Side-chain changes in a nanobody against a Bordetella ansorpii zinc-ribbon protein

The target was a predicted nucleic-acid-binding protein containing a zinc ribbon, from Bordetella ansorpii, or possibly one domain of it: MSYDKPMPLIDVWNRPFWEACREGRLIAQKCLQSGEVWFPPAPISPVSRTEQWEWVHLSGMGRVASWVVFHKGYFKGFSAELPYVVAQIDLQEGPSLLSNLIDVEASEITTGMPVEVVFQNAAEGMLIPCFKKRKDAA

The starting binder was a 115-residue nanobody, numbered here sequentially rather than by an antibody scheme: QVQLQESGGGLVQAGGSLRLSCAVSGIDIGFAYMYWYRQAPGKQRELVAIITIGGRTIYADSAKGRFTISRDNTKNTVYLQMDNLKPEDTAVYYCNAEILFLHYWGQGTQVTVSS

The two are predicted to dock like this:
Amino acid sequence: MSYDKPMPLIDVWNRPFWEACREGRLIAQKCLQSGEVWFPPAPISPVSRTEQWEWVHLSGMGRVASWVVFHKGYFKGFSAELPYVVAQIDLQEGPSLLSNLIDVEASEITTGMPVEVVFQNAAEGMLIPCFKKRKDAA
Amino acid sequence: QVQLQESGGGLVQAGGSLRLSCAVSGIDIGFAYMYWYRQAPGKQRELVAIITIGGRTIYADSAKGRFTISRDNTKNTVYLQMDNLKPEDTAVYYCNAEILFLHYWGQGTQVTVSS
């Protein structure tokens, strides 16, 4: 059976990100000169503009900064998941990540809502990071 | 449906400039990572530039110092300003949007740089 959603674009410089996802781990690049962690994966640091960066493990914890609810099937293979939420997640390590916010009604979403990463199956044994609501003692 | 339409390509002499545009419909580019890629004849498609949702830009080595990616969210349009063009920049340039880790491509616009 063919997977009807588009596949992630994998390059030599972002392959470690996807390999970590297959293991249930969220990683990102950290600039060795500035210490800044960034998304999306790229061949060079946006801060130093050099290849002096390393992969670091991220906690997967963050907060919702903004979101949009899609009521139409704009993305092939997502029609059974309508409506779905694309959210900007501010990760506690600093960078922001766009991802699917799942298991939540649109009316429940608020700015600053605590979330955590969960990994969902995609085609060919790939896992993609999504986010779900997290209970926060704060 | 998500649609990306590139424009602004053409024939230009070495040392010249071009500005590419990518008009996007069907999504708000404020919720997408936007990319420019290019593909020269007989070569693999390669990254040129990225603009993130926060507006930070990232460039491949071949582009840094000469190319500038930018966006206008009110027009839902992404740009690539290409300065000091070289014959090596001859390629089809593609706009790409990434949403939920899925990549959507435009049809491309040809850039040809003559000596």

The site combined the target's proline-rich loop from Phe39 to Pro46, its aromatic loop from Tyr74 to Phe78, and strands bearing Val86 and Leu98. Nothing was measured, and all structures and binding effects are computational predictions. Every substitution was made in the binder, and each variant was compared with its parent, the best design up to that point.

The first variant combined Ile53Leu, Ile58Gly and Ile99Leu. In CDR2, Ile53 had rested on target Gln88 and Leu98, and Ile58 on target Ala42 and Pro46, while Ile99 in CDR3 had met target Phe75 and Val86. The set seemed to diminish predicted affinity. Both leucines kept the old contacts, but Gly58 only grazed target Ile44. Uncovering the proline-rich loop was a plausible cause, though the three effects could not be separated.

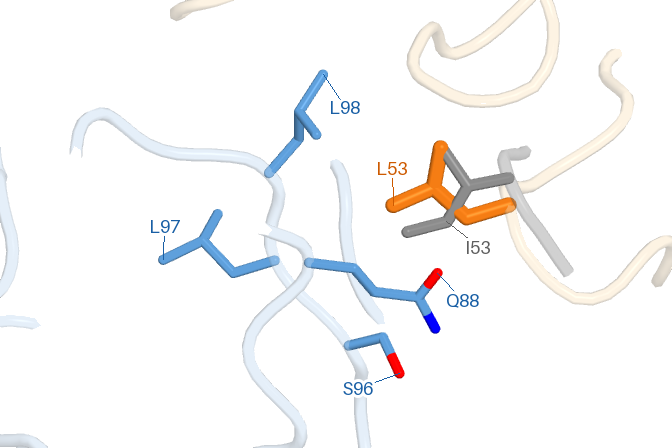
Ile53Leu beside target Gln88, Leu97 and Leu98, with the old side chain gray, the new one orange and the target's residues blue. Each close-up shows one of several predicted models, with close polar atoms joined by dashes; a bond that most other predictions lack is treated as absent in the text.

Ile58Phe alone replaced the side chain lying on target Ala42 and Pro46. Judged against the parent, this variant's predicted hold was firmer. The ring kept both contacts and added target Trp38 and Pro40, probably because a flat aromatic face stacks well on prolines and spans more of the loop. This variant became the parent.

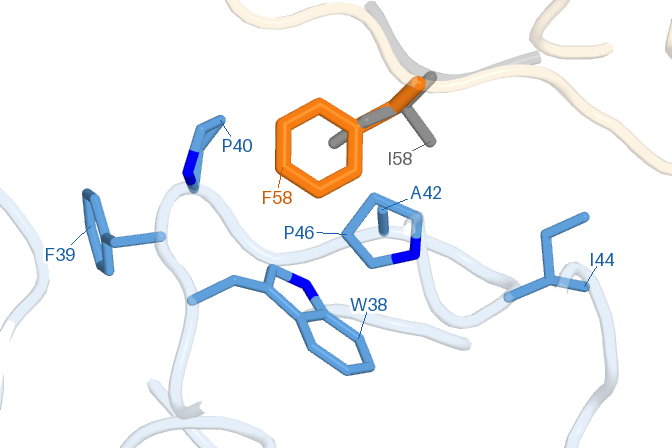
Ile58Phe with target Trp38, Pro40, Ala42 and Pro46.

Tyr104Phe removed the hydroxyl from a CDR3 ring that leaned on target Phe75. Computed binding was about level with the parent's. Phenylalanine made the same contact, so the hydroxyl apparently added little, and tyrosine stayed.

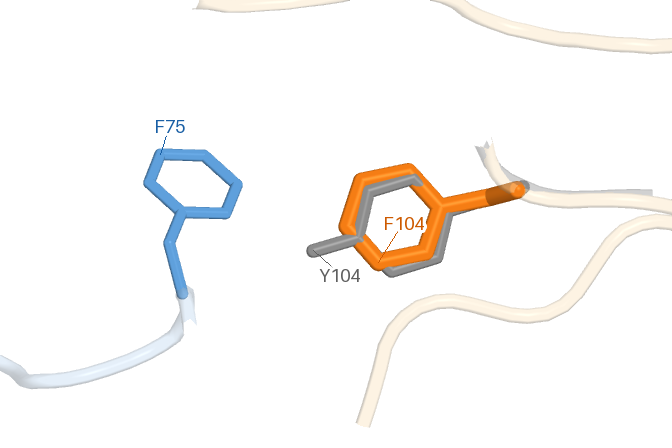
Tyr104Phe beside target Phe75.

Thr57Leu, Phe58Trp and Leu100Thr came together. Thr57 had brushed target Pro46, Phe58 had covered the proline-rich loop, and Leu100 in CDR3 had sat among target Phe78, Tyr84, Val86, Ser99 and Asn100. The modelled affinity fell. Leu57 found no stable partner, and Trp58 shifted to target Ala42, Pro43 and Ile44, leaving Trp38, Pro40 and Pro46. Thr100 hydrogen-bonded to target Tyr84 but lost Phe78. Either loss of nonpolar packing could have outweighed the new bond.

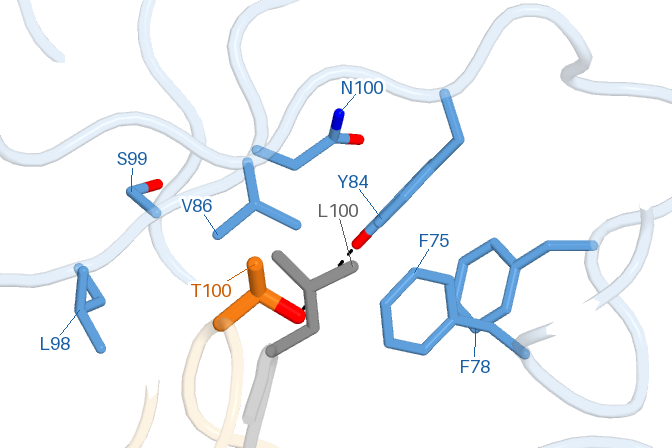
Leu100Thr among target Phe78, Tyr84, Val86, Ser99 and Asn100.

Ile99Val shortened a side chain that, in this parent, touched target Phe70, Phe75 and Val86. The predicted interaction was essentially unaffected. Valine retained only target Phe75, suggesting that the other two contacts were dispensable. The parent was kept.

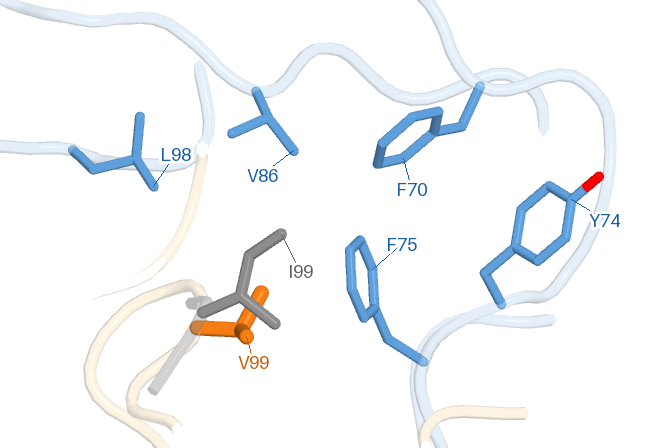
Ile99Val near target Phe70, Phe75 and Val86.

Ile50Ala trimmed a CDR2 residue that only skimmed target Pro40, Pro41 and Ala42. It likely made the nanobody a much looser binder, by the prediction. Alanine had no steady contact, and the hydrogen bond from framework Tyr37 to target Asp11 disappeared. Such light contacts hardly explained the size of the drop, so Ile50 may also have filled space that supported its neighbours.

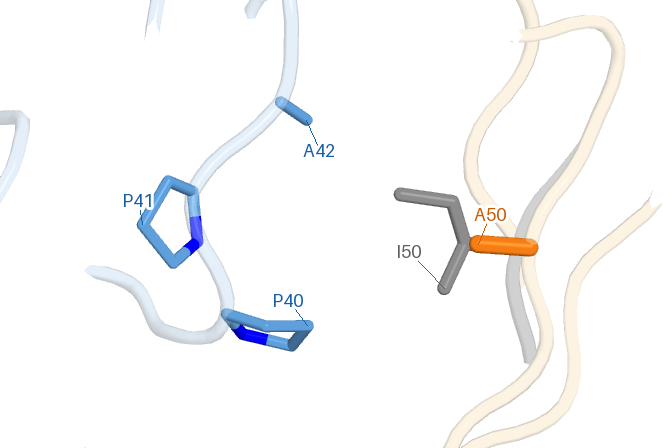
Ile50Ala beside target Pro40, Pro41 and Ala42.

Phe31Tyr, Tyr33Leu and Phe101Ile changed three aromatics. In CDR1, Phe31 had touched target Trp67 and Val68, while Tyr33 had packed against target Phe39, Pro40 and Leu98 and hydrogen-bonded to the Leu98 backbone. Phe101 in CDR3 had nestled against target Trp18, Ile128 and Pro129. The set seemed to diminish predicted affinity sharply. The variant could not be placed reliably on the target, leaving no new contacts to read and no single substitution to blame.

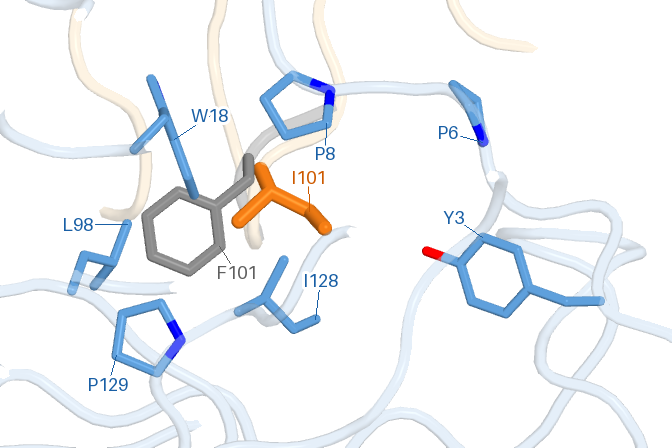
Phe101Ile, with the variant laid onto the parent's pose, near target Trp18, Ile128 and Pro129.

Tyr59Met replaced a CDR2 ring that had only a glancing contact with target Ile44. The variant's computed hold was looser than the parent's. Methionine brushed target Ile44 and Arg49, while binder Thr52 and Phe58 both slipped off target Pro40. The ring may have helped position CDR2 in a way a flexible chain could not.

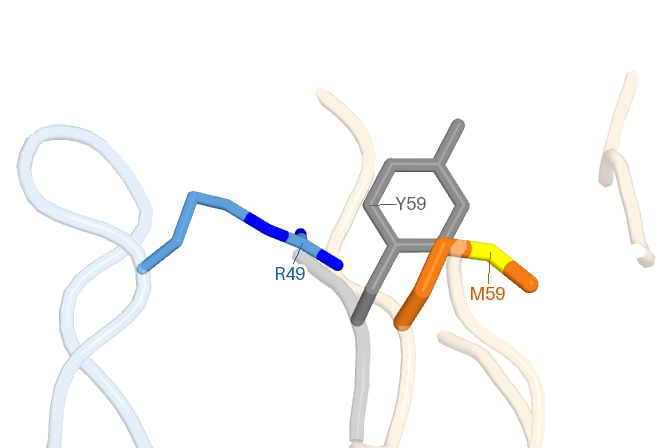
Tyr59Met near target Arg49.

Tyr33Phe removed the hydroxyl from the residue that hydrogen-bonded to the backbone of target Leu98. Predicted binding went down. Phenylalanine still met target Phe39 and Pro40 but lost both the bond and the packing at Leu98. A polar link to that strand therefore appeared to be worth having.

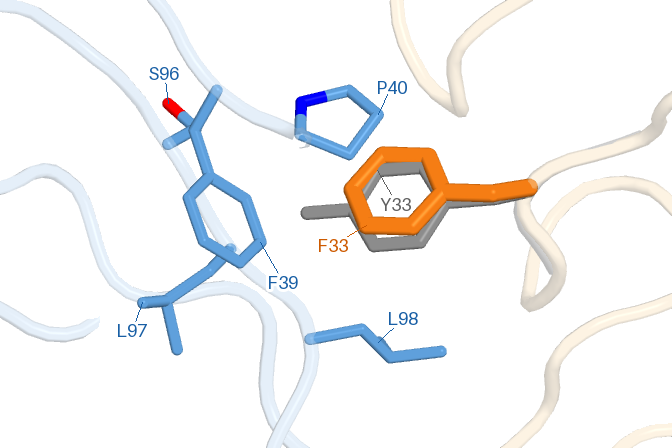
Tyr33Phe with target Phe39, Pro40 and Leu98.

Gly30Ser, Phe58Gly and Ile99Leu were then combined. Gly30 in CDR1 had no regular partner, Phe58 had spanned target Trp38, Pro40, Ala42 and Pro46, and Ile99 had reached target Phe70, Phe75 and Val86. Modelled affinity fell steeply. Ser30 stayed clear of the target, Gly58 merely skirted the loop, and Leu99 kept only target Phe75. Since valine had shed the same contacts at 99 without penalty, the missing ring was the likeliest cause.

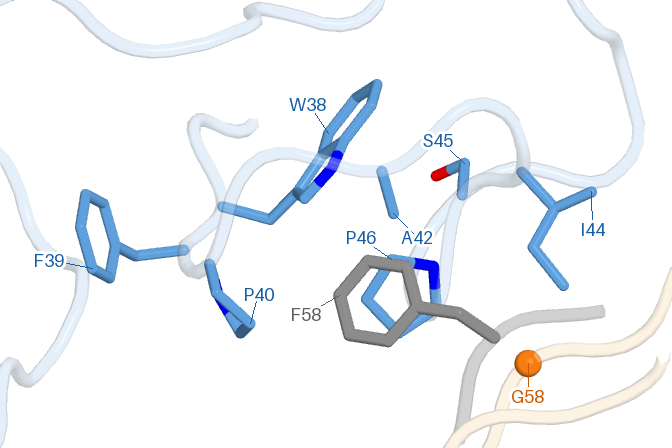
Phe58Gly with target Trp38, Pro40, Ala42 and Pro46.

Tyr104Asp put a charge in place of the ring lying against target Phe75. The computed interaction was largely unaffected. Aspartate scarcely reached Phe75, so this position seemed peripheral, perhaps exposed enough for a carboxylate to remain in water. Tyrosine again stayed.

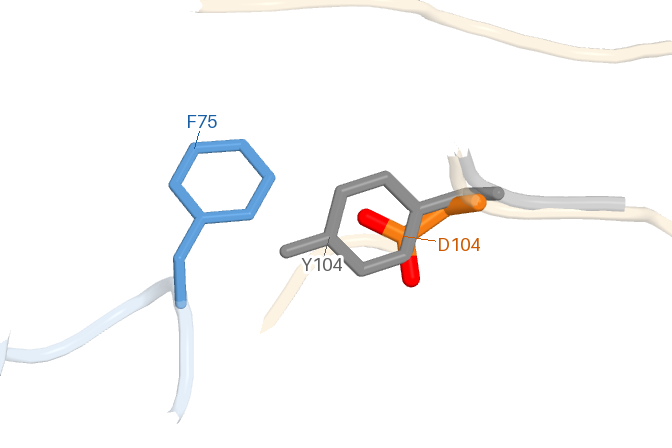
Tyr104Asp beside target Phe75.

Tyr33Leu, Ile53Tyr and Ile99Val were made at once. Tyr33 had supplied the hydrogen bond to the target's Leu98 backbone, Ile53 had lain on target Gln88 and Leu98, and Ile99 on target Phe70, Phe75 and Val86. Together they likely made a tighter binder, according to the prediction. Leu33 kept only target Pro40 and Val99 only target Phe75, but Tyr53 packed against target Leu97 and Leu98 and took over the backbone bond. That handover may have allowed Tyr33 to go, although neither Leu33 nor Tyr53 was tested alone. All three were carried forward.

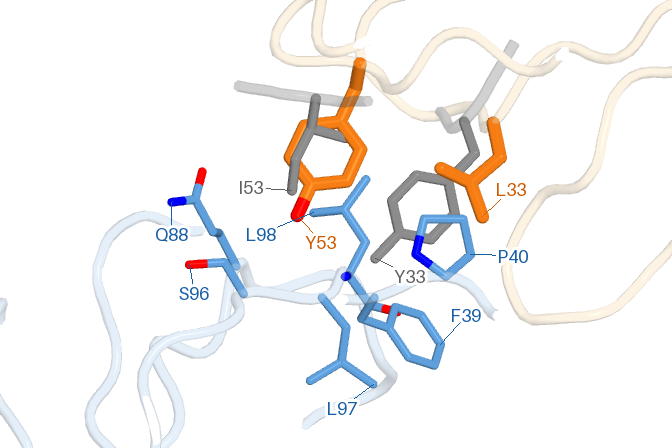
Tyr33Leu and Ile53Tyr with target Phe39, Pro40, Gln88, Leu97 and Leu98.

Asp28Phe changed a CDR1 residue that had no lasting contact with the target. It seemed to leave predicted affinity intact. The ring found no partner either, so its nonpolar surface presumably went unused, and it was not adopted.

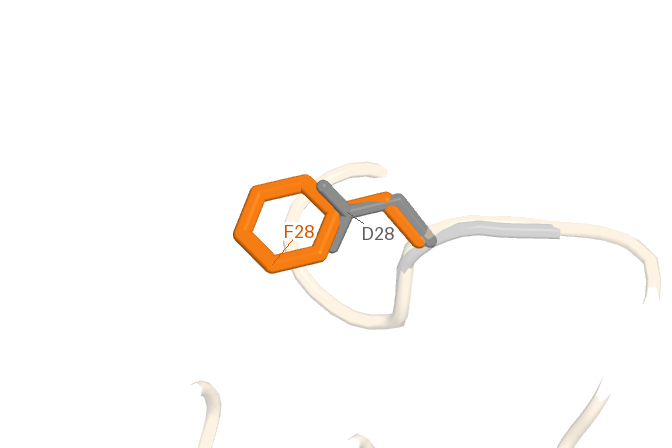
Asp28Phe, with no target residue close enough to be drawn.

Phe58Gly, now by itself, removed the ring over target Trp38, Pro40, Ala42 and Pro46. The predicted hold was far looser than the parent's. Glycine made no steady contact, binder Arg56 left target Pro46, and binder Tyr37 and Lys64 lost their hydrogen bonds to target Asp11 and the Arg49 backbone. The ring apparently seated this whole side of the nanobody, and glycine's flexibility may have added to the loss.

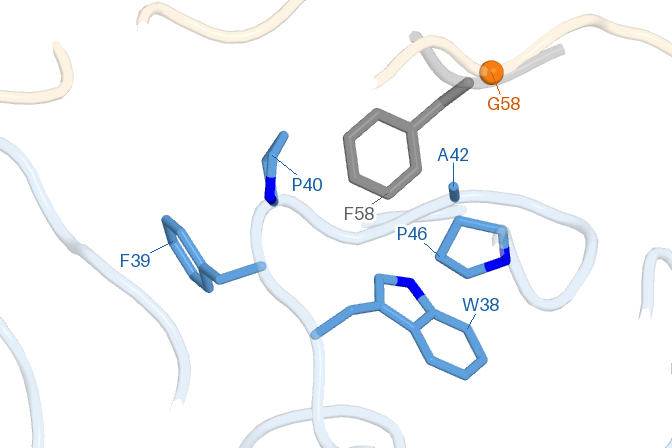
Phe58Gly with target Trp38, Phe39, Pro40, Ala42 and Pro46.

Tyr59Phe took the hydroxyl off a ring that, in this parent, rested against target Arg49. Computed binding went up. Phenylalanine made only faint contact with target Pro43, Ile44 and Arg49, so the contacts did not explain the gain. This variant became the parent.

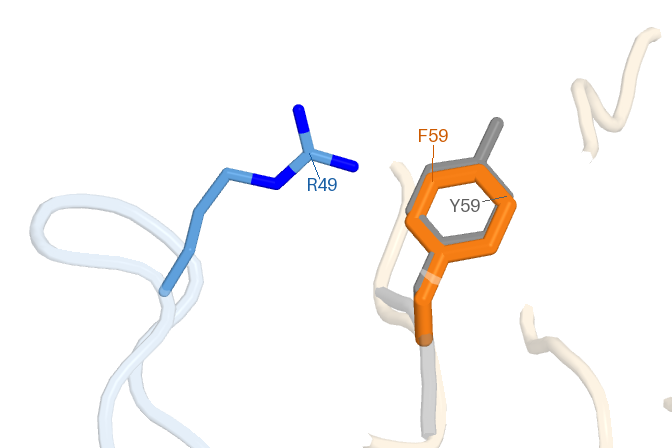
Tyr59Phe near target Arg49.

Ala32Ser added a hydroxyl at a CDR1 position that stood clear of the target. Modelled affinity held steady. Serine just brushed target Leu98 without forming a hydrogen bond, probably too little to matter, and alanine was retained.

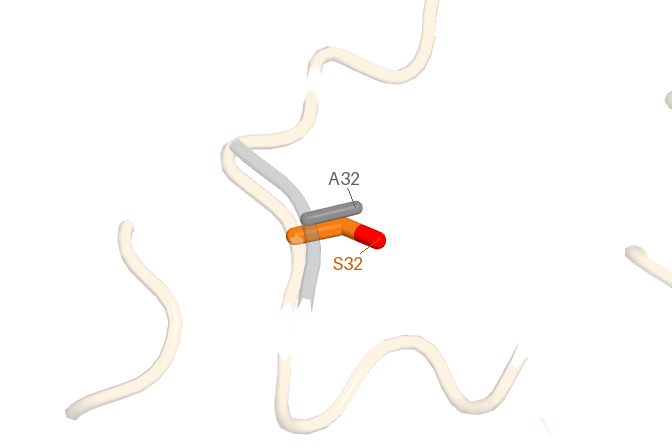
Ala32Ser, with no target residue close enough to be drawn.

Phe59Leu replaced the ring that lightly touched target Pro43, Ile44 and Arg49. The predicted interaction suffered. Leucine still grazed target Ile44 and Arg49, so little changed at the interface. Taken with the methionine result, this suggested that position 59 needed an aromatic shape and that hydrophobicity alone was insufficient.

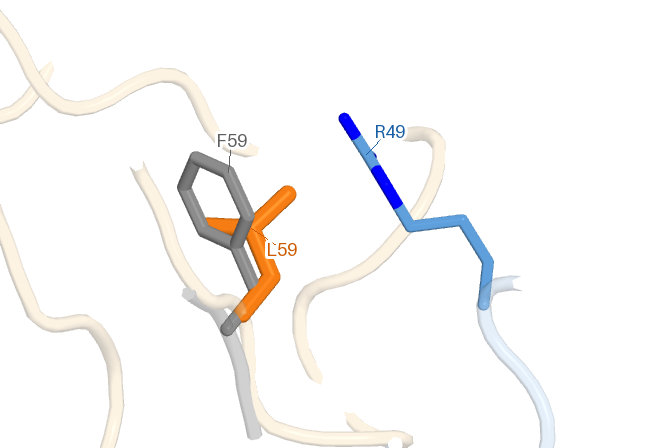
Phe59Leu near target Arg49.

Gly26Leu, Ile50Phe and Phe101Met were tried together. Gly26 in CDR1 had skimmed target Tyr74, Ile50 had packed against target Pro40, and Phe101 against target Trp18, Ile128 and Pro129. The result was predicted to be a much looser binder. Yet each new residue added contact: Leu26 settled on target Tyr74, Phe50 also reached target Ala42, and Met101 also reached target Phe39. Meanwhile binder Phe58 lost target Pro40 and binder Phe31 lost target Phe70. Phe50 may have crowded Phe58, but losing a flexible glycine or the ring at 101 could also have been responsible.

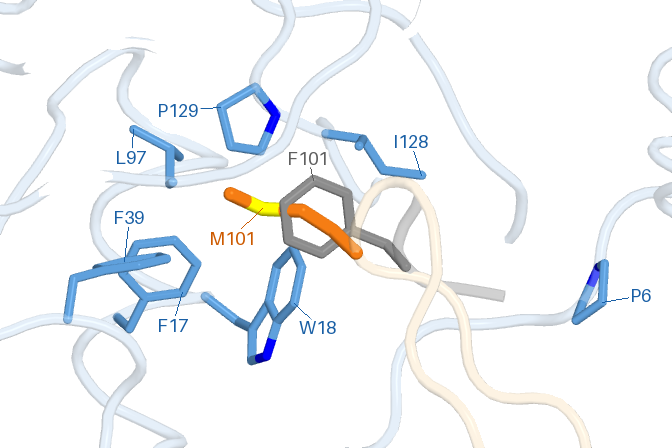
Phe101Met among target Trp18, Phe39, Ile128 and Pro129.

The best design overall was the Tyr59Phe variant, which carried Tyr33Leu, Ile53Tyr, Ile58Phe, Tyr59Phe and Ile99Val. It had a confidently modelled interface and was predicted to bind far better than the start: QVQLQESGGGLVQAGGSLRLSCAVSGIDIGFALMYWYRQAPGKQRELVAIITYGGRTFFADSAKGRFTISRDNTKNTVYLQMDNLKPEDTAVYYCNAEVLFLHYWGQGTQVTVSS

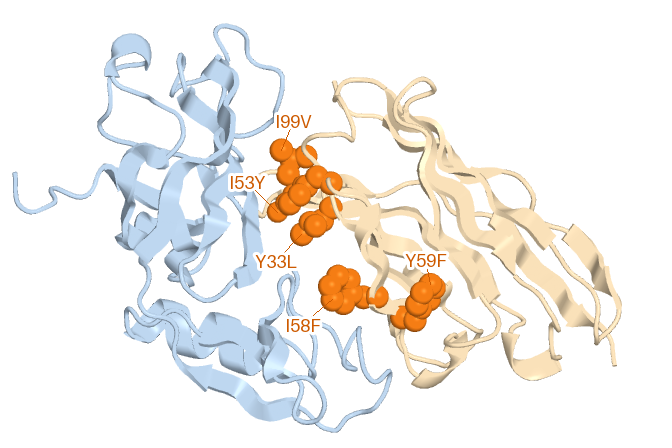
The whole final complex, with the target pale blue, the binder pale orange and the side chains that differ from the start as orange spheres.

The predictions favored covering the target's proline-rich loop with phenylalanine at binder position 58, alongside isoleucine at 50 and an aromatic ring at 59, preferably phenylalanine. They also favored a tyrosine able to hydrogen-bond to the backbone of target Leu98, from binder position 33 or, in the best design, 53. In CDR3, Leu100 lay against target Phe78 and Val86, and Phe101 against target Trp18, Ile128 and Pro129. Every variant that altered either fared worse, though always with other substitutions present, so keeping both was the cautious reading. The best design also retained a salt bridge from binder Arg56 to target Glu36 and hydrogen bonds from framework Tyr37 and Lys64, none of them tested directly.

Binder positions 28, 32 and 104 tolerated what was tried, and valine sufficed at 99. The predictions argued against glycine at 58, alanine at 50, a non-aromatic residue at 59, and giving up the bond to target Leu98 without a replacement. Larger rings at 50 or 58 appeared only in combinations that lost ground, and extra contacts alone were no guarantee of tighter predicted binding.